# Reading substitutions in a minibinder against a Spirochaetota phosphoesterase

The target is a phosphoesterase from Spirochaetota.

Target sequence: MLLITADIHGSTEALKEIVDIAASRKVEQVLIAGDLCPREEPVFASLLSRLPGLVLVRGNSDVSYQFAQARIHLPPLVRTLSYQGLPITLTHGHVDVPYTVGGIVISGHTHIPHLKKDADGTLWLNPGSPSRPRSSSGATYALIDTEGVGIHRLKTHSPFLYHRFKSS

Starting binder sequence: SNKEFHKANADERAEYIQILLQAARKQAAEAKTAEKRRRYEALARKIEREGREGTADFEELYQEFRRIQQ

Predicted complex (target, then binder):
């Protein structure tokens, strides 16, 4: 299981909730689609260190000074990985990046949850923001498991968008 | 979008060039047709040249990549 988030914008409160979800759901990896904006604050650093298999990309609000003070390497603009044979492209979405058609493309930036498969078979996922939502769904996050992709409300943990993978 | 590219510092611009270049080279190596392979190879040479010359328009280069991919 992967936990997908974005646009935390230095919120210790939101980061704590993500850590709690990752622990309770026994998440294998946490993917952050940019705009982490890390804080030097010890509580923030402690919480960040508790995220399993953390994969970061740089958002438009992520600056090298924030990462240097937090003693974290500045993340790249794009990361690629595979989950259960599916190619995943992780990006923030403030710049266009090349991706694998038919894979999963994860972005943030808009703070608006989005989950839709294109005609070419590419699945587009935006987890929204756990701290600064810009949609009526409120704060959100996403989960990817062997059966599909879901976007959940942070407050209730209830899913409200879901894509089921094909059985083969 | 790529309109933030003009605000990027030199390190970010170099990173964009490498992302596009590596993607074009990968697509050329994996191309199912000789036509797509030639188009991706030509694009890779263009990205490398324009990146080196400092003349790259990354929105245009990205759109060229997408047109070949489609």
């Amino acid at each position: 299981m992967l936990l997908i988030t974005a646009d935390i914008h230095g919120s210790t409160e939101a980061l704590k909730e993500i850590v709690d979800i990752a622990a309770s759901r026994k998440v294998e990896q946490v993917l952050i689609a940019g705009d982490l904006c890390p804080r030097e604050e010890p509580v923030f650093a402690s919480l960040l260190s508790r995220l399993p298999g953390l994969v970061l990309v740089r958002g438009n609000s992520d600056v090298s000074y924030q990462f240097a003070q937090a003693r974290i390497h500045l993340p790249p603009l794009v990361r690629t990985l595979s989950y259960q044979g599916l190619p995943i492209t992780l990006t923030h979405g403030h710049v266009d990046v090349p991706y694998t058609v038919g894979g999963i493309v994860i972005s943030g930036h808009t703070h608006i949850p989005h989950l839709k498969k294109d005609a070419d078979g590419t699945l587009w996922l935006n987890p929204g923001s756990p701290s600064r939502p810009r949609s009526s769904s409120g704060a959100t996050y996403a989960l990817i498991d062997t059966e599909g992709v879901g976007i959940h409300r942070l407050k209730t943990h209830s899913p409200f968008l879901y894509h089921r993978f094909k059985s083969s | 979008s790529n309109k933030e590219f003009h605000k990027a510092n030199a390190d970010e611009r170099a990173e964009y060039i490498q992302i596009l270049l590596q993607a074009a080279r990968k697509q050329a190596a994996e191309a199912k047709t000789a036509e797509k392979r030639r188009r991706y190879e030509a694009l890779a040479r263009k990205i490398e040249r324009e990146g080196r010359e400092g003349t790259a328009d990354f929105e245009e280069l990205y759109q060229e990549f997408r047109r070949i991919q489609q």

Every structure and binding outcome here comes from computation, not from measurement.

## The helices facing target Pro98

What happens with I19M+A23L+R66D, which changes two residues in the binder's first helix and one in its third?

Prediction: The variant is expected to be a far weaker binder. In the starting design, binder Ile19 rests against target Leu77, Val78 and Pro98, binder Ala23 meets the same proline, and binder Arg66 hydrogen-bonds to target Tyr99. The variant cannot be placed reliably on the target, and no single substitution can be blamed. The start remains the running best.

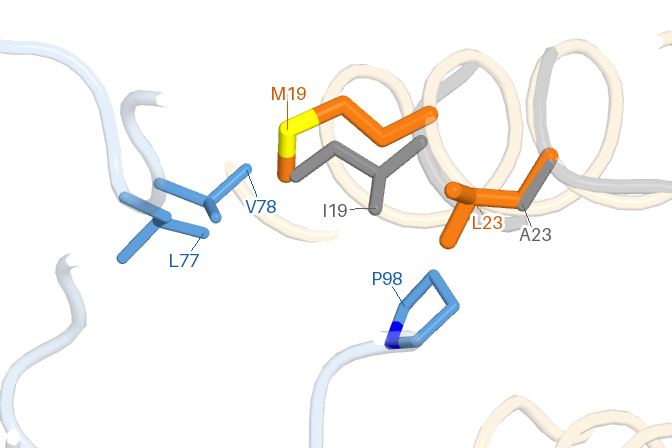
I19M and A23L are overlaid on the earlier pose near target Leu77, Val78 and Pro98, with old side chains gray, new ones orange and target residues blue. Here and below, any dashes link polar atoms that lie close in one sampled model; some don't hold up in repeat predictions, and the text doesn't count them.

What does I19P do on its own in the first helix?

Prediction: It is expected to hurt greatly. No dependable bound arrangement emerges. Proline lacks both isoleucine's reach and the backbone NH that a helix uses for hydrogen bonding, so it probably distorts the helix while giving up the nonpolar contacts.

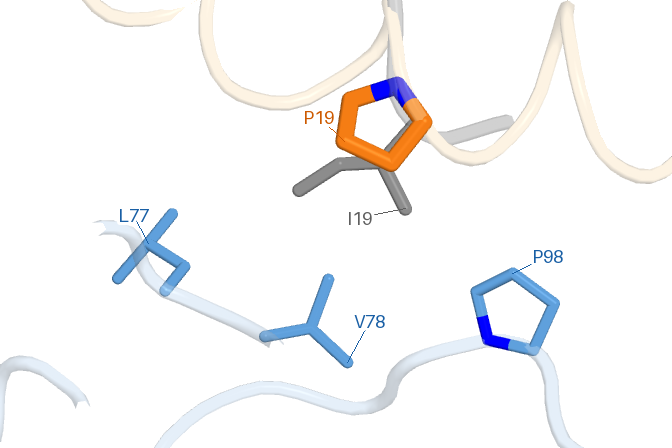
I19P is overlaid on the earlier pose beside target Leu77, Val78 and Pro98.

How does F65I fare in the third helix?

Prediction: Binding is expected to stay about the same, and the substitution is not kept. Binder Phe65 lies against target Pro98, which isoleucine only grazes. Elsewhere, binder Tyr16 trades nonpolar contacts for a hydrogen bond to the backbone of target Asp96, and binder Phe5 reaches target Val95. The gains and losses may cancel.

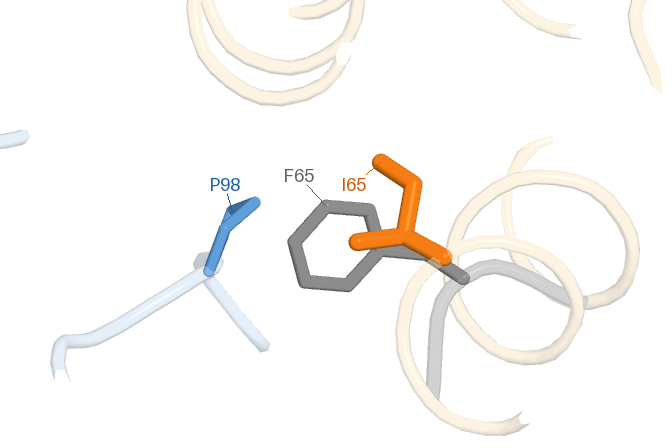
F65I is shown beside target Pro98.

## The N-terminal loop and the helix faces

What follows from F5Y, in the binder's N-terminal loop?

Prediction: This variant is expected to be a stronger binder and becomes the running best. Phenylalanine has no lasting target contact here, whereas tyrosine settles against target Val95. Binder Glu4 and Tyr16 gain hydrogen bonds to target His94, and Tyr16 also meets target Val97. The added hydroxyl may favor a loop position that seats these neighbors better.

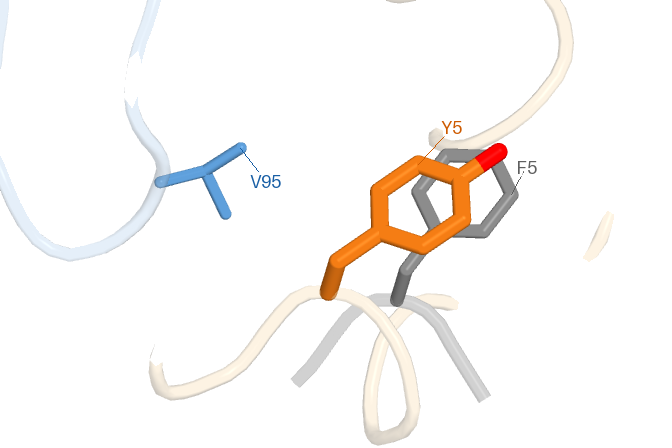
F5Y is shown next to target Val95.

What if R66E reverses a charge in the third helix?

Prediction: The substitution is expected to hurt, so arginine stays. Binder Arg66 lies along target Tyr99 and hydrogen-bonds to it, while glutamate finds no stable partner. Beyond the lost contact, a negative charge may be unwelcome near a target loop that already carries Asp96.

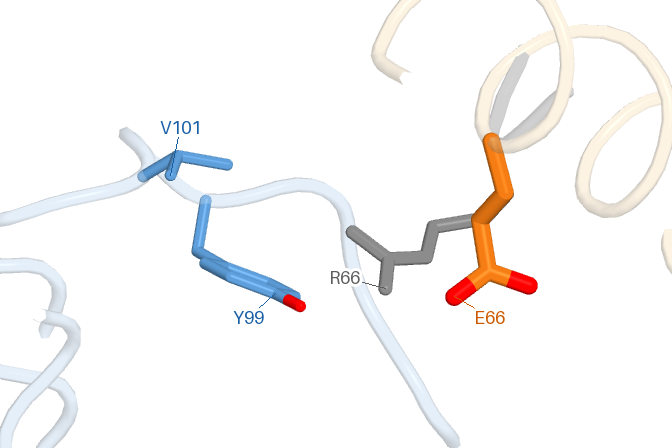
R66E is shown with target Tyr99 and Val101.

How does E12D+Y40F+F65Y, with one substitution in each helix, compare?

Prediction: It is expected to be a far stronger binder, and all three substitutions enter the running best. Binder Asp12 keeps the salt bridge that glutamate makes with target Arg58 and adds contact with target Leu77. Binder Tyr65 covers target Pro98 as phenylalanine does, and binder position 40 has no sustained target contact in either form. The shorter acid may fit more snugly, but these modest changes neither explain the size of the gain nor identify its source.

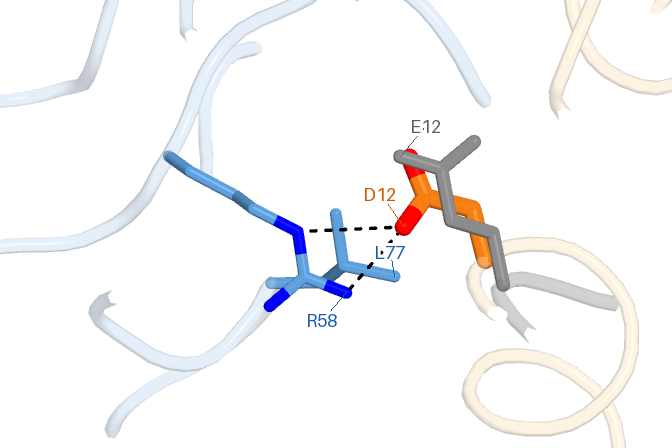
E12D is shown with target Arg58 and Leu77.

## Around target Pro98 and Tyr99

What is the effect of R66L in the third helix?

Prediction: Little change in binding is expected, and the running best keeps arginine. Leucine only brushes target Tyr99, and binder Gln69 loses its hydrogen bond to that residue's backbone. These interactions therefore seem dispensable, which suggests that the cost of R66E comes more from adding an acid than from removing arginine.

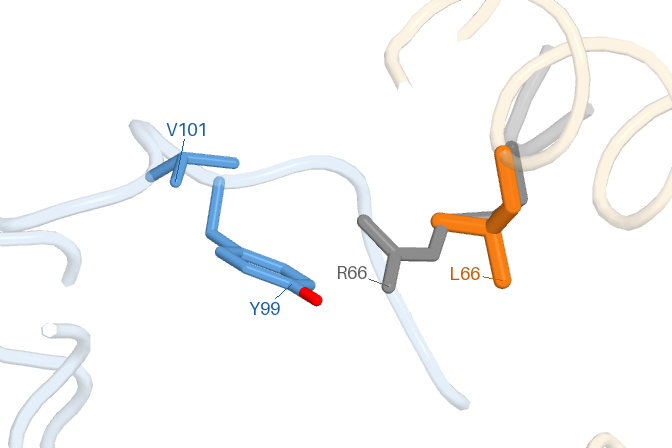
R66L is shown with target Tyr99 and Val101.

What comes of A23M in the first helix?

Prediction: A far weaker binder is expected. Binder Ala23 puts just a methyl group against target Pro98, and with methionine there is no trustworthy model of the complex. The likely reason is a lack of room for a long side chain, which would also fit the earlier variant containing A23L.

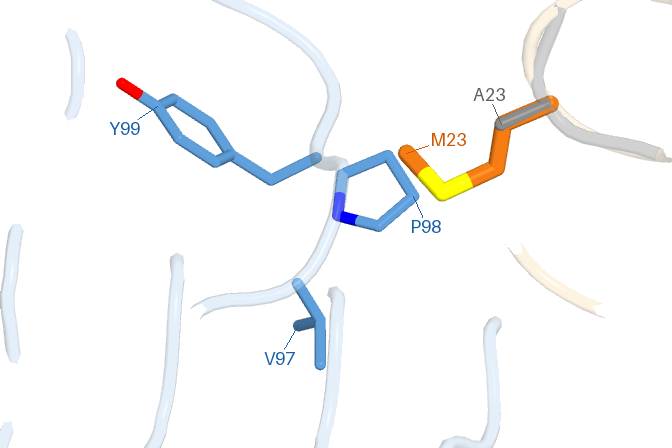
A23M is overlaid on the earlier pose near target Val97, Pro98 and Tyr99.

Where does N2K+Y65V+R66W, spanning the loop and the third helix, leave the design?

Prediction: The combination is expected to hurt greatly. Binder Asn2 hydrogen-bonds to the backbone of target Asp96, but lysine there holds on to nothing, although neighboring Lys3 picks up a salt bridge to that aspartate. Binder Trp66 still leans on target Tyr99, while Val65 and Leu20 of the binder both lose touch with target Pro98. Uncovering the proline may contribute, but the three effects cannot be separated.

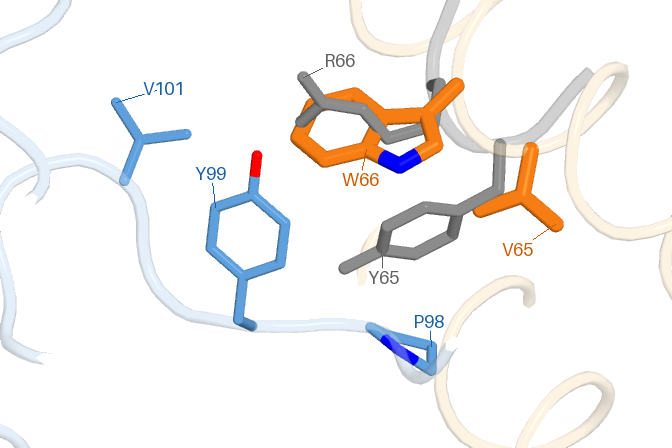
R66W and Y65V are shown with target Pro98, Tyr99 and Val101.

## Around target Arg58, Leu77 and His94

What about N2D+E15G+R66K, in the loop, first helix and third helix?

Prediction: This variant is expected to be a much weaker binder. It has no reliable bound structure. In the running best, binder Glu15 forms a salt bridge with target Arg58 and a hydrogen bond to the backbone of target Leu77. Glycine removes that side chain and tends to loosen helices, while N2D puts an acid near target Asp96. Either could contribute, and none of the substitutions is tested alone.

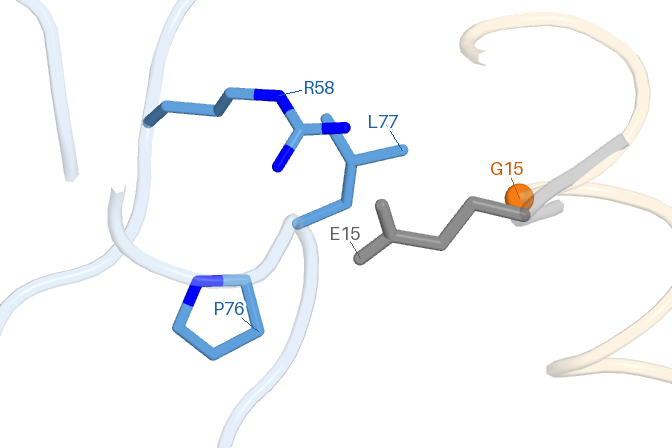
E15G is overlaid on the earlier pose by target Arg58, Pro76 and Leu77.

How does the design respond to S1K+Y16I+R66F, in the same three segments?

Prediction: Together they are expected to hurt severely. Binder Tyr16 touches target Leu77, Val95 and Val97 and hydrogen-bonds to target His94, whereas isoleucine keeps only Leu77 and Val95. Binder Lys1 loses serine's faint contacts, and binder Phe66 lies against target Pro98 and Tyr99 without arginine's hydrogen bond. Lost polar interactions may matter, though no substitution is isolated here.

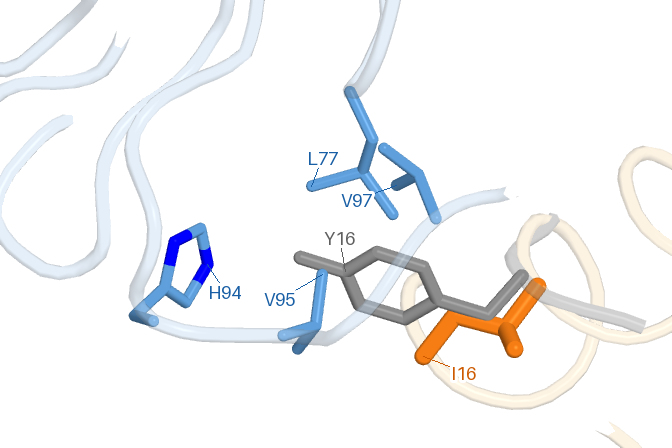
Y16I is shown with target Leu77, His94, Val95 and Val97.

What does E4G+D12E+E64Q, which alters three acidic binder residues, bring?

Prediction: Binding is expected to be essentially unchanged, and the running best stands. In the loop, binder Gly4 only skims target His94, against which glutamate rests. Binder Glu12 keeps the salt bridge to target Arg58 but leaves target Leu77, and position 64 in the third helix has no steady partner either way. Either acid thus appears workable at binder position 12, at least in this combination.

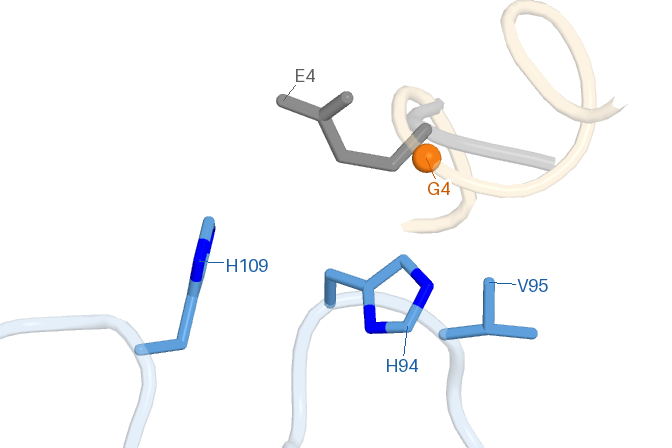
E4G is shown with target His94, Val95 and His109.

## Along target Val95, Asp96 and Val97

What does Y16I do by itself in the first helix?

Prediction: It is expected to give a weaker binder. Isoleucine touches target Val95 and Val97 but loses target Leu77 and the hydrogen bond to target His94. The binder shifts, its loop residues Asn2, Glu4 and Tyr5 lose contacts, and its Glu59 approaches the like charge of target Asp96. Tyrosine's long ring and hydroxyl probably help set the position of the whole binder.

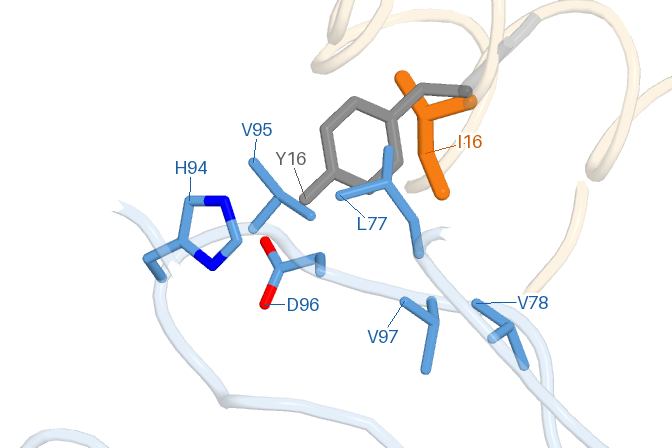
Y16I is shown among target Leu77, Val78, His94, Val95, Asp96 and Val97.

How does F58E play out in the third helix?

Prediction: This substitution is expected to hurt. Binder Phe58 sits against target Val95 in the running best, while glutamate makes no persistent contact. Binder Asn2 and Glu4 also lose packing, and binder Tyr16 moves from target Leu77 toward Asp96. A carboxylate is plausibly a poor match for a nonpolar valine with an acidic neighbor.

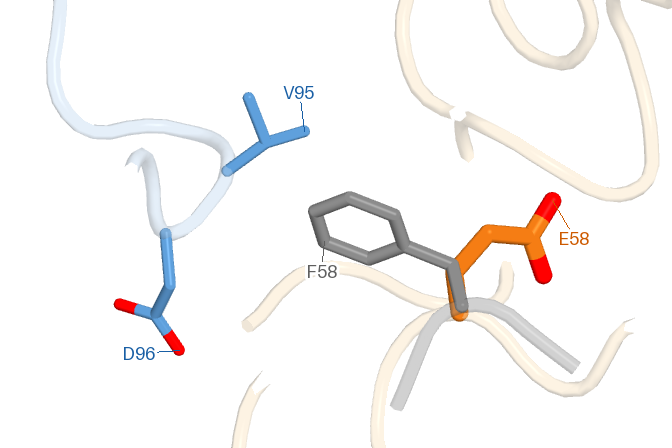
F58E is shown with target Val95 and Asp96.

What results from N2D+D12P+Y16F, in the loop and first helix?

Prediction: The variant is expected to be a far weaker binder. No convincing complex is modelled, so any explanation rests on the old contacts. Binder Pro12 cannot form the salt bridge to target Arg58, binder Phe16 lacks a hydroxyl to offer target His94, and binder Asp2 may repel target Asp96. Their separate shares are unknown.

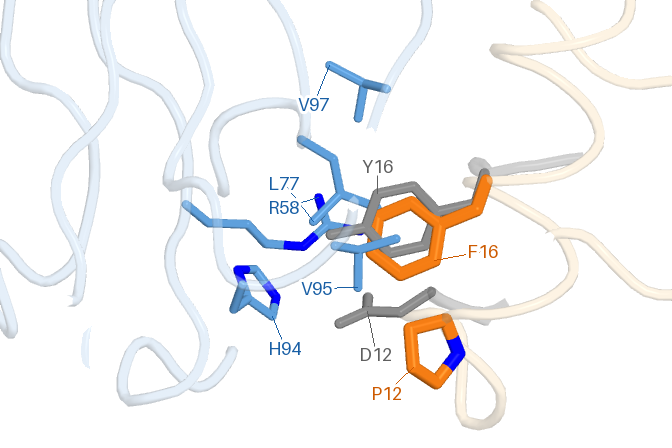
Y16F and D12P are overlaid on the earlier pose near target Arg58, Leu77, His94, Val95 and Val97.

What happens with Y62K in the third helix?

Prediction: It is expected to hurt greatly. Binder Tyr62 spreads across target Asp96, Val97 and Pro98 and hydrogen-bonds to the Val97 backbone, while the lysine variant finds no reliable placement. Although lysine could in principle pair with the aspartate, a flexible chain apparently cannot stand in for the broad ring and its hydroxyl.

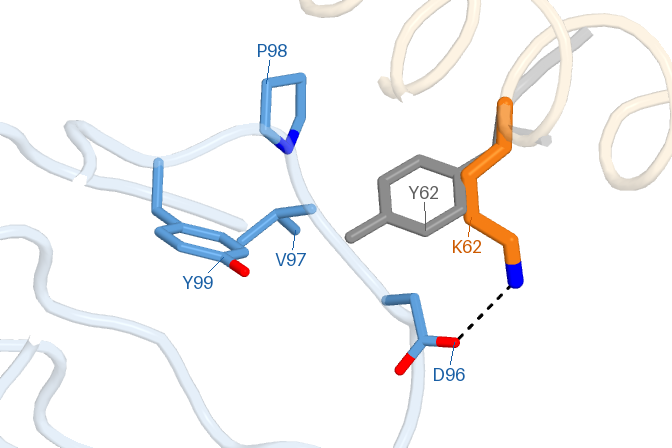
Y62K is overlaid on the earlier pose beside target Asp96, Val97, Pro98 and Tyr99.

What is the effect of A8F in the N-terminal loop?

Prediction: It is expected to help, and it joins the running best. Binder Ala8 has no regular partner, whereas phenylalanine reaches target Leu77 and Val95. Binder Lys3 gains contacts with target Val95 and Asp96 and a hydrogen bond to the backbone of target Gly93. In exchange, binder Asn2 and Asp12 lose some packing, and binder Tyr16 gives up its hydrogen bond to target His94. Covering more nonpolar surface, together with the loop's adjustment, seems to outweigh those losses.

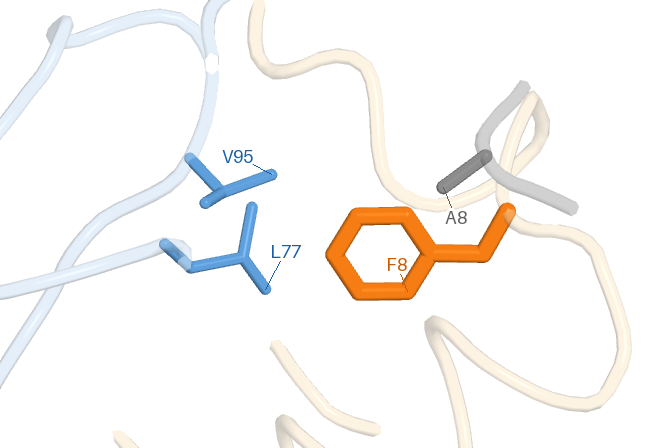
A8F is shown with target Leu77 and Val95.

## The interface as a whole

The best design overall carries F5Y+A8F+E12D+Y40F+F65Y and is expected to be a far stronger binder than the start. Its interface is predicted with confidence.

Final binder sequence: SNKEYHKFNADDRAEYIQILLQAARKQAAEAKTAEKRRRFEALARKIEREGREGTADFEELYQEYRRIQQ

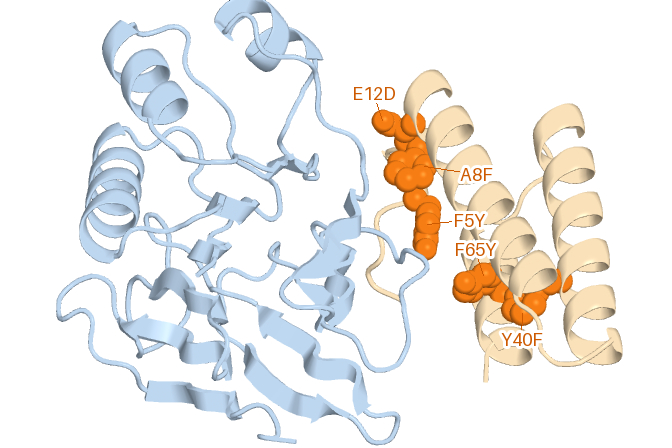
The final complex is shown with the target pale blue, the binder pale orange and the side chains that differ from the start as orange spheres.

The predictions favor a binder that covers target Leu77, Val95 and Pro98 with nonpolar surface and hydrogen-bonds to the nearby loop backbone. Single substitutions support aromatic residues at binder positions 5, 8, 16 and 62: phenylalanine at 8 and tyrosine at the others. Binder Phe58 is also preferred to glutamate. Facing target Pro98, the first helix does best with a helix-compatible nonpolar residue such as Ile19 and a small one such as Ala23.

The favored design also pairs binder Asp12 and Glu15 with target Arg58 and lays binder Tyr65 on target Pro98, although the support for these choices comes from combined substitutions. There is some latitude in the third helix, where isoleucine matches phenylalanine at position 65 and leucine matches arginine at 66.

The predictions disfavor proline in the binder's first helix, a long side chain at position 23, replacing the tyrosines at 16 and 62 with isoleucine and lysine respectively, and acids at 58 or 66, which face the target loop bearing Asp96.